User: The target is a bacterial DUF305 domain-containing protein.

Target sequence: MNIRTHTHRLLILGSLVLFGACASGTPAAKRPLTPAQMAALDGGIPPYTAADVSFMQGMIGHHAQAVTMSSFAEANGASSEVKVLAGRISVAQTDEIAFMQSWLRTRKKEVPSGNMEQMAHAHHAGMDMGAAQTGAASAMMPGMLTPAQMDTLKVAKGGAFDWYFLTFMIQHHRGAINMVDELMSAKGSANDDDVFKFVSDVVADQSTEIDRMELLLRTRPKP

Starting binder sequence: MDLYEKAEKIMKGMESDEQKEYALKKFKEKLPNVKGELEALKVIIPIIKEARELEKIKELLKK

Computed backbone of the complex, before any changes:
Amino acid sequence: MNIRTHTHRLLILGSLVLFGACASGTPAAKRPLTPAQMAALDGGIPPYTAADVSFMQGMIGHHAQAVTMSSFAEANGASSEVKVLAGRISVAQTDEIAFMQSWLRTRKKEVPSGNMEQMAHAHHAGMDMGAAQTGAASAMMPGMLTPAQMDTLKVAKGGAFDWYFLTFMIQHHRGAINMVDELMSAKGSANDDDVFKFVSDVVADQSTEIDRMELLLRTRPKP
Amino acid sequence: MDLYEKAEKIMKGMESDEQKEYALKKFKEKLPNVKGELEALKVIIPIIKEARELEKIKELLKK
């Protein structure tokens, strides 16, 4: 006797689809697509703007100065806390430079070197990242140190180095976050998933680093 | 500039008025607990991501 409970197999199959994988009606269409799924629908490089390109090019130079600032800590006798911080900034921002360079290279855009000396020799009007070397750096990118500030940091020793490093790196980090603000204010910019993730990480990481540097400053007298 | 004005400036970068309106409404709900410009930006960014994801889903459902 084939009990018509086997017609309930059709209900069970339909119910399993409805109960399990599709509990929210036909819910596959309601789930957000991942960035990779969205890119696959376009079949290529996701859309980006001229502002995205300019941001990546400018931020490479901005980061390059932070790496240079961090390189002074060991030789200038920074405290152990400032040496550890400078080392972490150097590693993280070197990795971020490489990411930005890869993003630009993939899109066949001009790729700044990420090295302060090489950037000073690059004769690019839109890439005037060497402005950090002229004393007009703050006019081009927020928070950049002037040559005079860089010279002050470079020669400072011990506790004086700690105070200048923390003070100037806070200024520098706030400038980077301001560049993110400006990018996101530009229509259609930071819509590329890689750009958006990058700026999200920069804001999270650099705001956390600012908080730590402010705490370290509380116990350090101004030279 | 107050924190709402900062959010409004950033959200002018969004592609549609509908996205901007949604994002500003969501930020306004969180505003009483936001303690400064850095915290504001950390709150704004996930809201913008959500608004953009909702619009992408709406576009796909039309196809």

Reply: All structures and effects on binding described here are computed, not measured.

User: What does a binder mutant with Lys9Arg, Ile10Thr and Leu41Met do?

Reply: It scores above the starting design and becomes the reference. In the binder's first helix, Arg9 trades a backbone hydrogen bond to target Ser185 for a salt bridge with target Asp181. Thr10 keeps isoleucine's contact with target Met184 and adds a hydrogen bond to Asp181. In the third helix, Met41 still meets target Val203 but also reaches Ile177 and Asp181. All three swaps converge on that aspartate, so engaging it probably helps, though none can be credited alone.

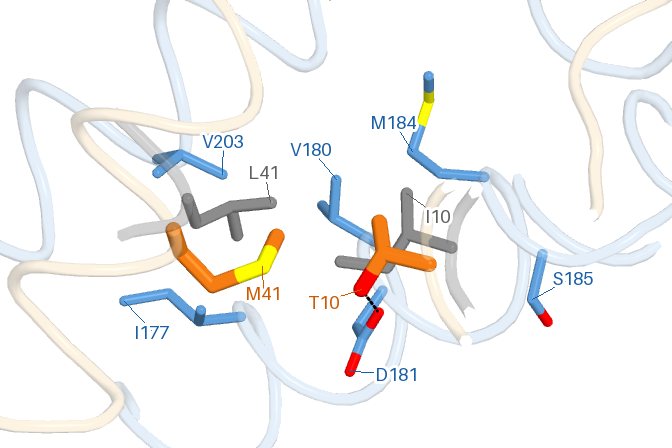
Leu41Met and Ile10Thr near target Ile177, Asp181, Met184 and Val203, with old side chains gray, new ones orange and target residues blue. Here and below, any dashes link polar atoms that lie close in one sampled model; only those that persist from model to model count as bonds in the text.

User: What about Leu38Phe, Lys49Glu and Arg52Leu, all in the third helix?

Reply: This mutant scores far below the reference, and the prediction cannot place it reliably on the target. In the reference, Leu38 rests against target Ile177, Ser207 and Ile210, Lys49 lies on target Phe196, and Arg52 hydrogen-bonds to the target loop at Ala190 and Asn191. Leucine cannot make those side-chain bonds, but the added bulk at 38 or the reversed charge at 49 could also be responsible.

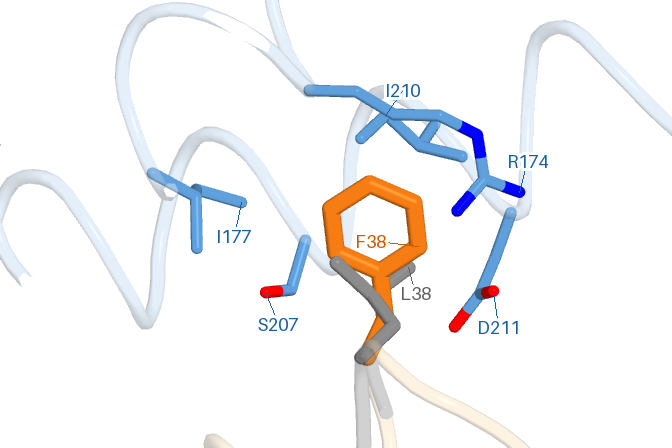
Leu38Phe overlaid on the reference pose, near target Ile177, Ser207 and Ile210.

User: And Thr10Glu with Lys12Glu and Pro46Trp?

Reply: The combination is predicted to be strongly deleterious, with no dependable binding arrangement. Binder Lys12 only grazes the target and Pro46 has no consistent contact with it. That makes Thr10Glu the natural suspect, since it would replace a hydrogen-bond donor to target Asp181 with a repelling negative charge.

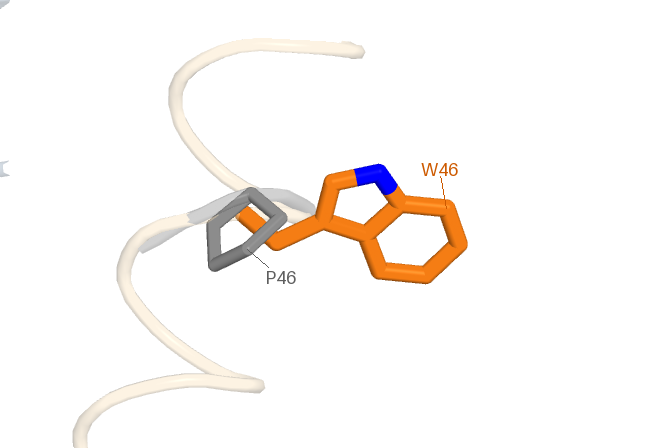
Pro46Trp overlaid on the reference pose, with no target residue close enough to be drawn.

User: How do Met11Phe and Ile48Phe fare?

Reply: Together they are predicted to be beneficial, and this mutant takes over as the reference. Binder Phe48 meets target Met184 and Phe196 just as isoleucine does, but a broad aromatic ring may cover that hydrophobic patch more fully. Position 11 has no lasting target contact with either side chain, so any contribution from it is presumably indirect. The gain comes despite a lost backbone hydrogen bond between binder Gly13 and target Met184.

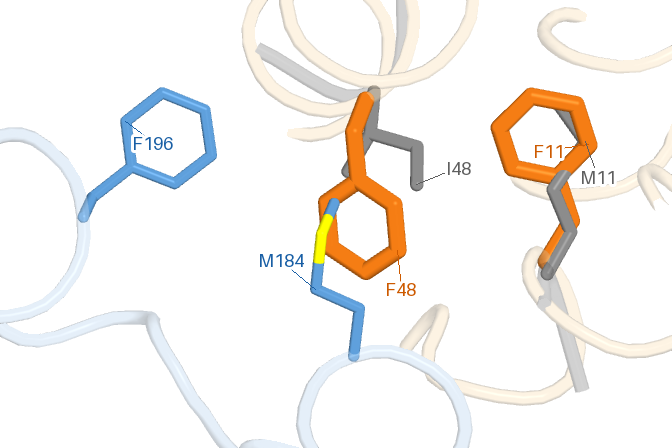
Ile48Phe and Met11Phe, shown with target Met184 and Phe196.

User: What happens with Phe48Asp and Arg52Lys?

Reply: The mutant scores far below the reference and has no reliably predicted position on the target. Aspartate would bring a charge against target Met184 and Phe196, where shedding its water is costly. Lysine keeps the charge at 52 but lacks the guanidinium group with which arginine can hydrogen-bond to the backbone of target Ala190. Either change could contribute.

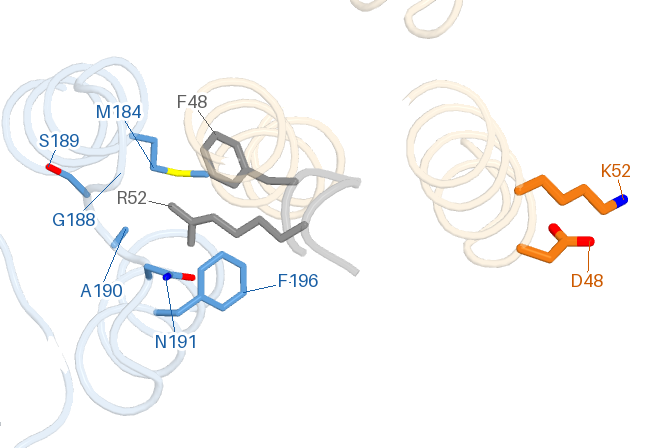
Arg52Lys and Phe48Asp overlaid on the reference pose, near target Met184, Ala190, Asn191 and Phe196.

User: What does Ile45Leu do by itself?

Reply: It is predicted to be neutral, so the reference keeps Ile45. Both side chains nestle among target Met184, Phe196, Ser200 and Val203. This central site seems to accept either branching pattern in a hydrophobic residue of this size.

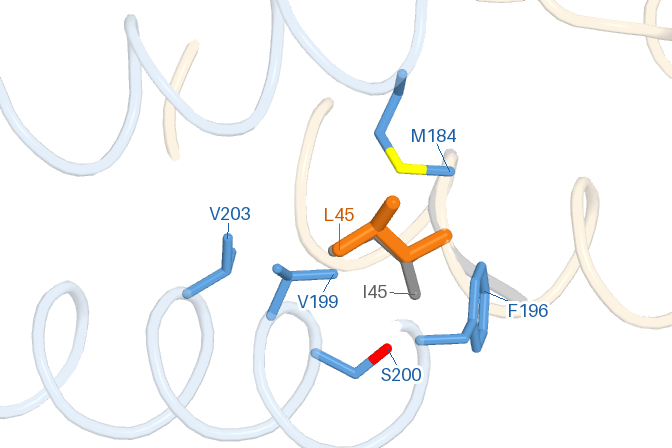
Ile45Leu among target Met184, Phe196, Ser200 and Val203.

User: How about Lys12Arg with Phe48Leu?

Reply: That pair scores below the reference. Binder Arg12, like lysine, only brushes target Ser185 and Lys187, and Leu48 still reaches Met184 and Phe196. However, the binder moves, and its Ile45 loses touch with both of those hydrophobic residues. New salt bridges, from binder Lys42 to target Asp211 and binder Lys56 to target Asp193, apparently do not compensate for the disturbed packing.

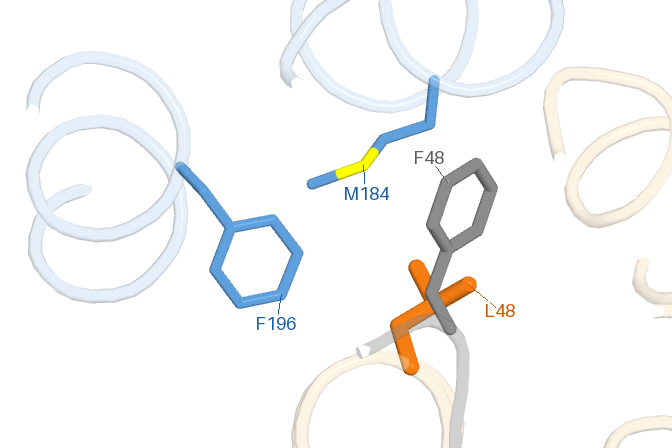
Phe48Leu beside target Met184 and Phe196.

User: What is the outcome for Asp17Ser and Lys42Tyr?

Reply: The predicted effect is deleterious. Position 17, in the binder's second helix, stays clear of the target. Where Lys42 rests on target Ser207, tyrosine also lies against Ala204 and hydrogen-bonds to its backbone and to Thr208. The binder shifts as well, perhaps to accommodate the ring, but the added contacts do not themselves explain the decline.

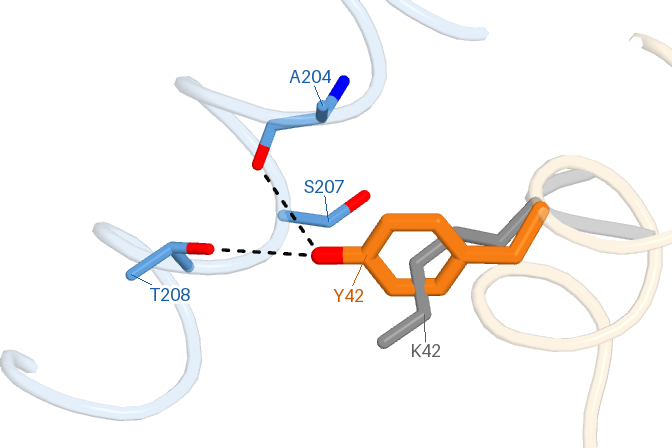
Lys42Tyr near target Ala204, Ser207 and Thr208.

User: And a mutant combining Ile44Met, Phe48Ile and Glu55Met?

Reply: It scores about level with the reference, which stays as it is. Binder Ile48 retains target Phe196 but loses Met184, while binder Met41 picks up target Val180. Position 44 exchanges a faint contact with target Met184 for one with Asp181, and position 55 loses its faint contact with target Lys30. Gains and losses may cancel, but a ring at 48 is evidently not indispensable in this combination.

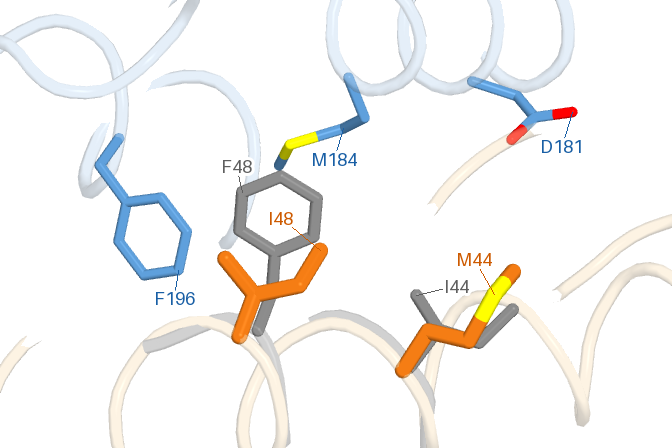
Phe48Ile and Ile44Met near target Asp181, Met184 and Phe196.

User: What about Glu55Gln alone?

Reply: This swap is predicted to be beneficial and is carried into the new reference. Glutamate only skims target Lys30, and glutamine has no persistent target contact. Elsewhere, binder Glu15 settles against target Gly188. Removing a negative charge might suit a site with several aspartates, but the contacts offer no clear explanation.

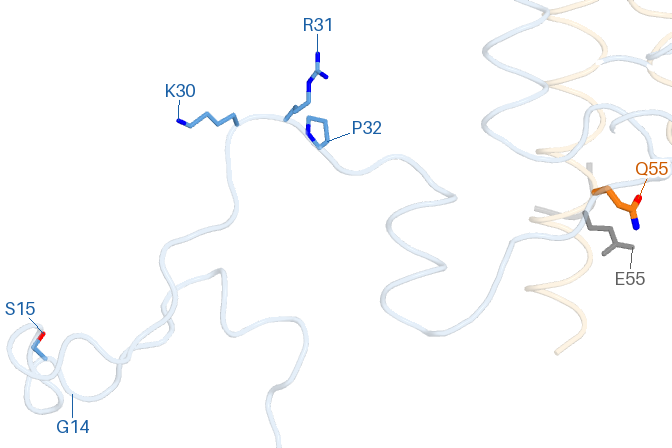
Glu55Gln, shown with target Lys30, Arg31 and Pro32.

User: How does Lys42Leu with Arg52His compare?

Reply: It scores below the reference. Leu42 sits against target Ser207 more closely than lysine now does. His52 hydrogen-bonds to target Asn191 but gives up arginine's bonds to the backbone of Ser189 and Ala190, probably because it is too short. Binder Glu53 also ends up near target Asp193, bringing like charges together.

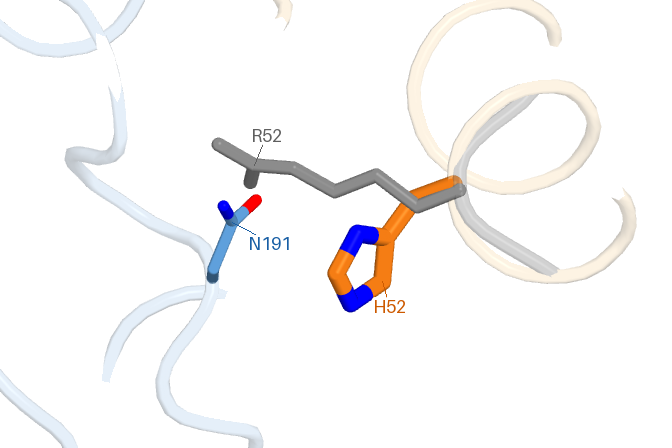
Arg52His beside target Asn191.

User: What does Thr10His do?

Reply: On its own, it is predicted to be strongly deleterious, leaving no trustworthy model of the complex. Thr10 fits against target Asp181 and Met184 while hydrogen-bonding to the aspartate. Histidine can donate a hydrogen bond too, so the likelier problem is fitting its ring into a space that accommodates threonine or isoleucine.

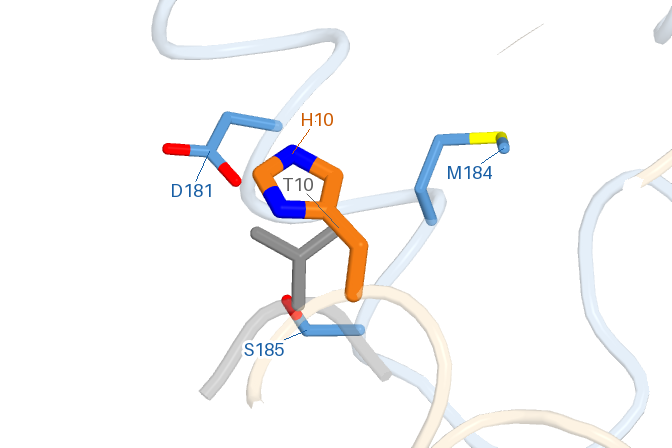
Thr10His near target Asp181, Met184 and Ser185.

User: What about Lys12His, Glu15Lys and Arg52Lys?

Reply: The mutant scores below the reference. Position 12 remains marginal, and binder loop residue 15 moves from target Gly188 to Asn191. Lys52 bonds to the backbone of Asn191 instead of Ser189 and Ala190. Binder Lys56 gains a salt bridge with target Asp193, but binder Glu53 approaches that same negative charge. As with histidine, losing arginine's hold on the loop is a plausible cause.

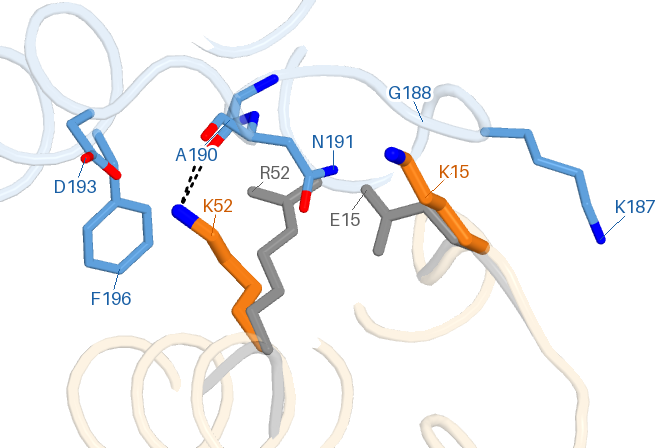
Arg52Lys and Glu15Lys near target Gly188, Ala190, Asn191 and Asp193.

User: And Lys6Glu, Glu15Met and Leu38His?

Reply: A large deleterious effect is predicted. In the binder's first helix, Lys6Glu turns a salt bridge with target Asp181 into repulsion. Met15 lies against target Lys187 rather than Gly188. His38 hydrogen-bonds to target Ser207 and Asp211 but gives up leucine's contacts with Arg174 and Ile177. Binder Met41 also slips from target Val203 to Val180, and binder Glu39 nears the like-charged Asp211. Charge clashes and lost packing probably both matter.

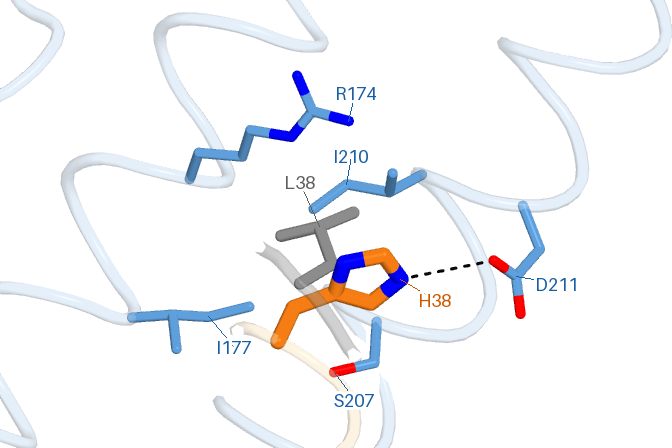
Leu38His among target Arg174, Ile177, Ser207, Ile210 and Asp211.

User: How do Lys6Leu, Glu15Gln and Lys42Glu fare together?

Reply: They score far below the reference. Leu6 cannot form the salt bridge with target Asp181, Gln15 only brushes target Lys187 and Gly188, and Glu42 stays at the margin of the interface. Binder Leu38 also loses target Ile177. A second steep drop without Lys6 suggests that its salt bridge matters, although neither mutant isolates it.

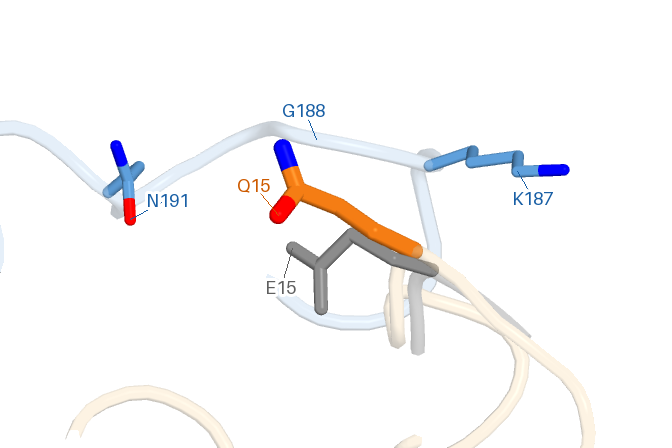
Glu15Gln near target Lys187, Gly188 and Asn191.

User: Which design is best overall?

Reply: It is the reference carrying Lys9Arg, Ile10Thr, Met11Phe, Leu41Met, Ile48Phe and Glu55Gln. It scores far above the starting design, and its interface is predicted with confidence.

Final binder sequence: MDLYEKAERTFKGMESDEQKEYALKKFKEKLPNVKGELEAMKVIIPIFKEARELQKIKELLKK

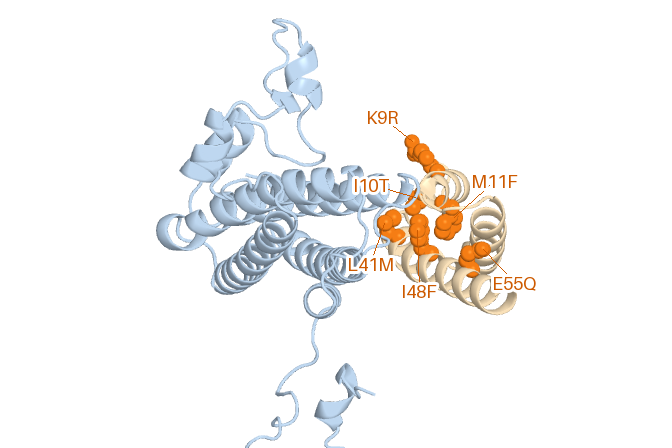
The whole final complex, with the target pale blue, the binder pale orange and side chains that differ from the start as orange spheres.

User: What does this target want from a binder?

Reply: The predictions favor a hydrophobic stripe along the binder's third helix. Leu38 covers target Ile177 and Ile210, Met41 spans Ile177 to Val203, and isoleucine or leucine at 45 sits between Met184, Phe196 and Val203. Position 48 suits a hydrophobic side chain against Met184 and Phe196, with phenylalanine in the best design, and Lys49 also leans on Phe196.

Around that stripe, they favor specific polar partners. Target Asp181 pairs with a positive charge at binder position 6 and a compact hydrogen-bond donor, threonine, at 10. The target loop from Gly188 to Asn191 is held by the backbone of binder Gly13 and by Arg52, and every mutant replacing that arginine scores lower. At 55, glutamine is preferred to glutamate.

The predictions argue against a ring at 10, acidic residues facing Asp181, charge against the hydrophobic patch, and extra peripheral hydrogen bonds or salt bridges that come at the expense of central packing. Apart from the ring at 10, these warnings are inferred from mutants with several swaps.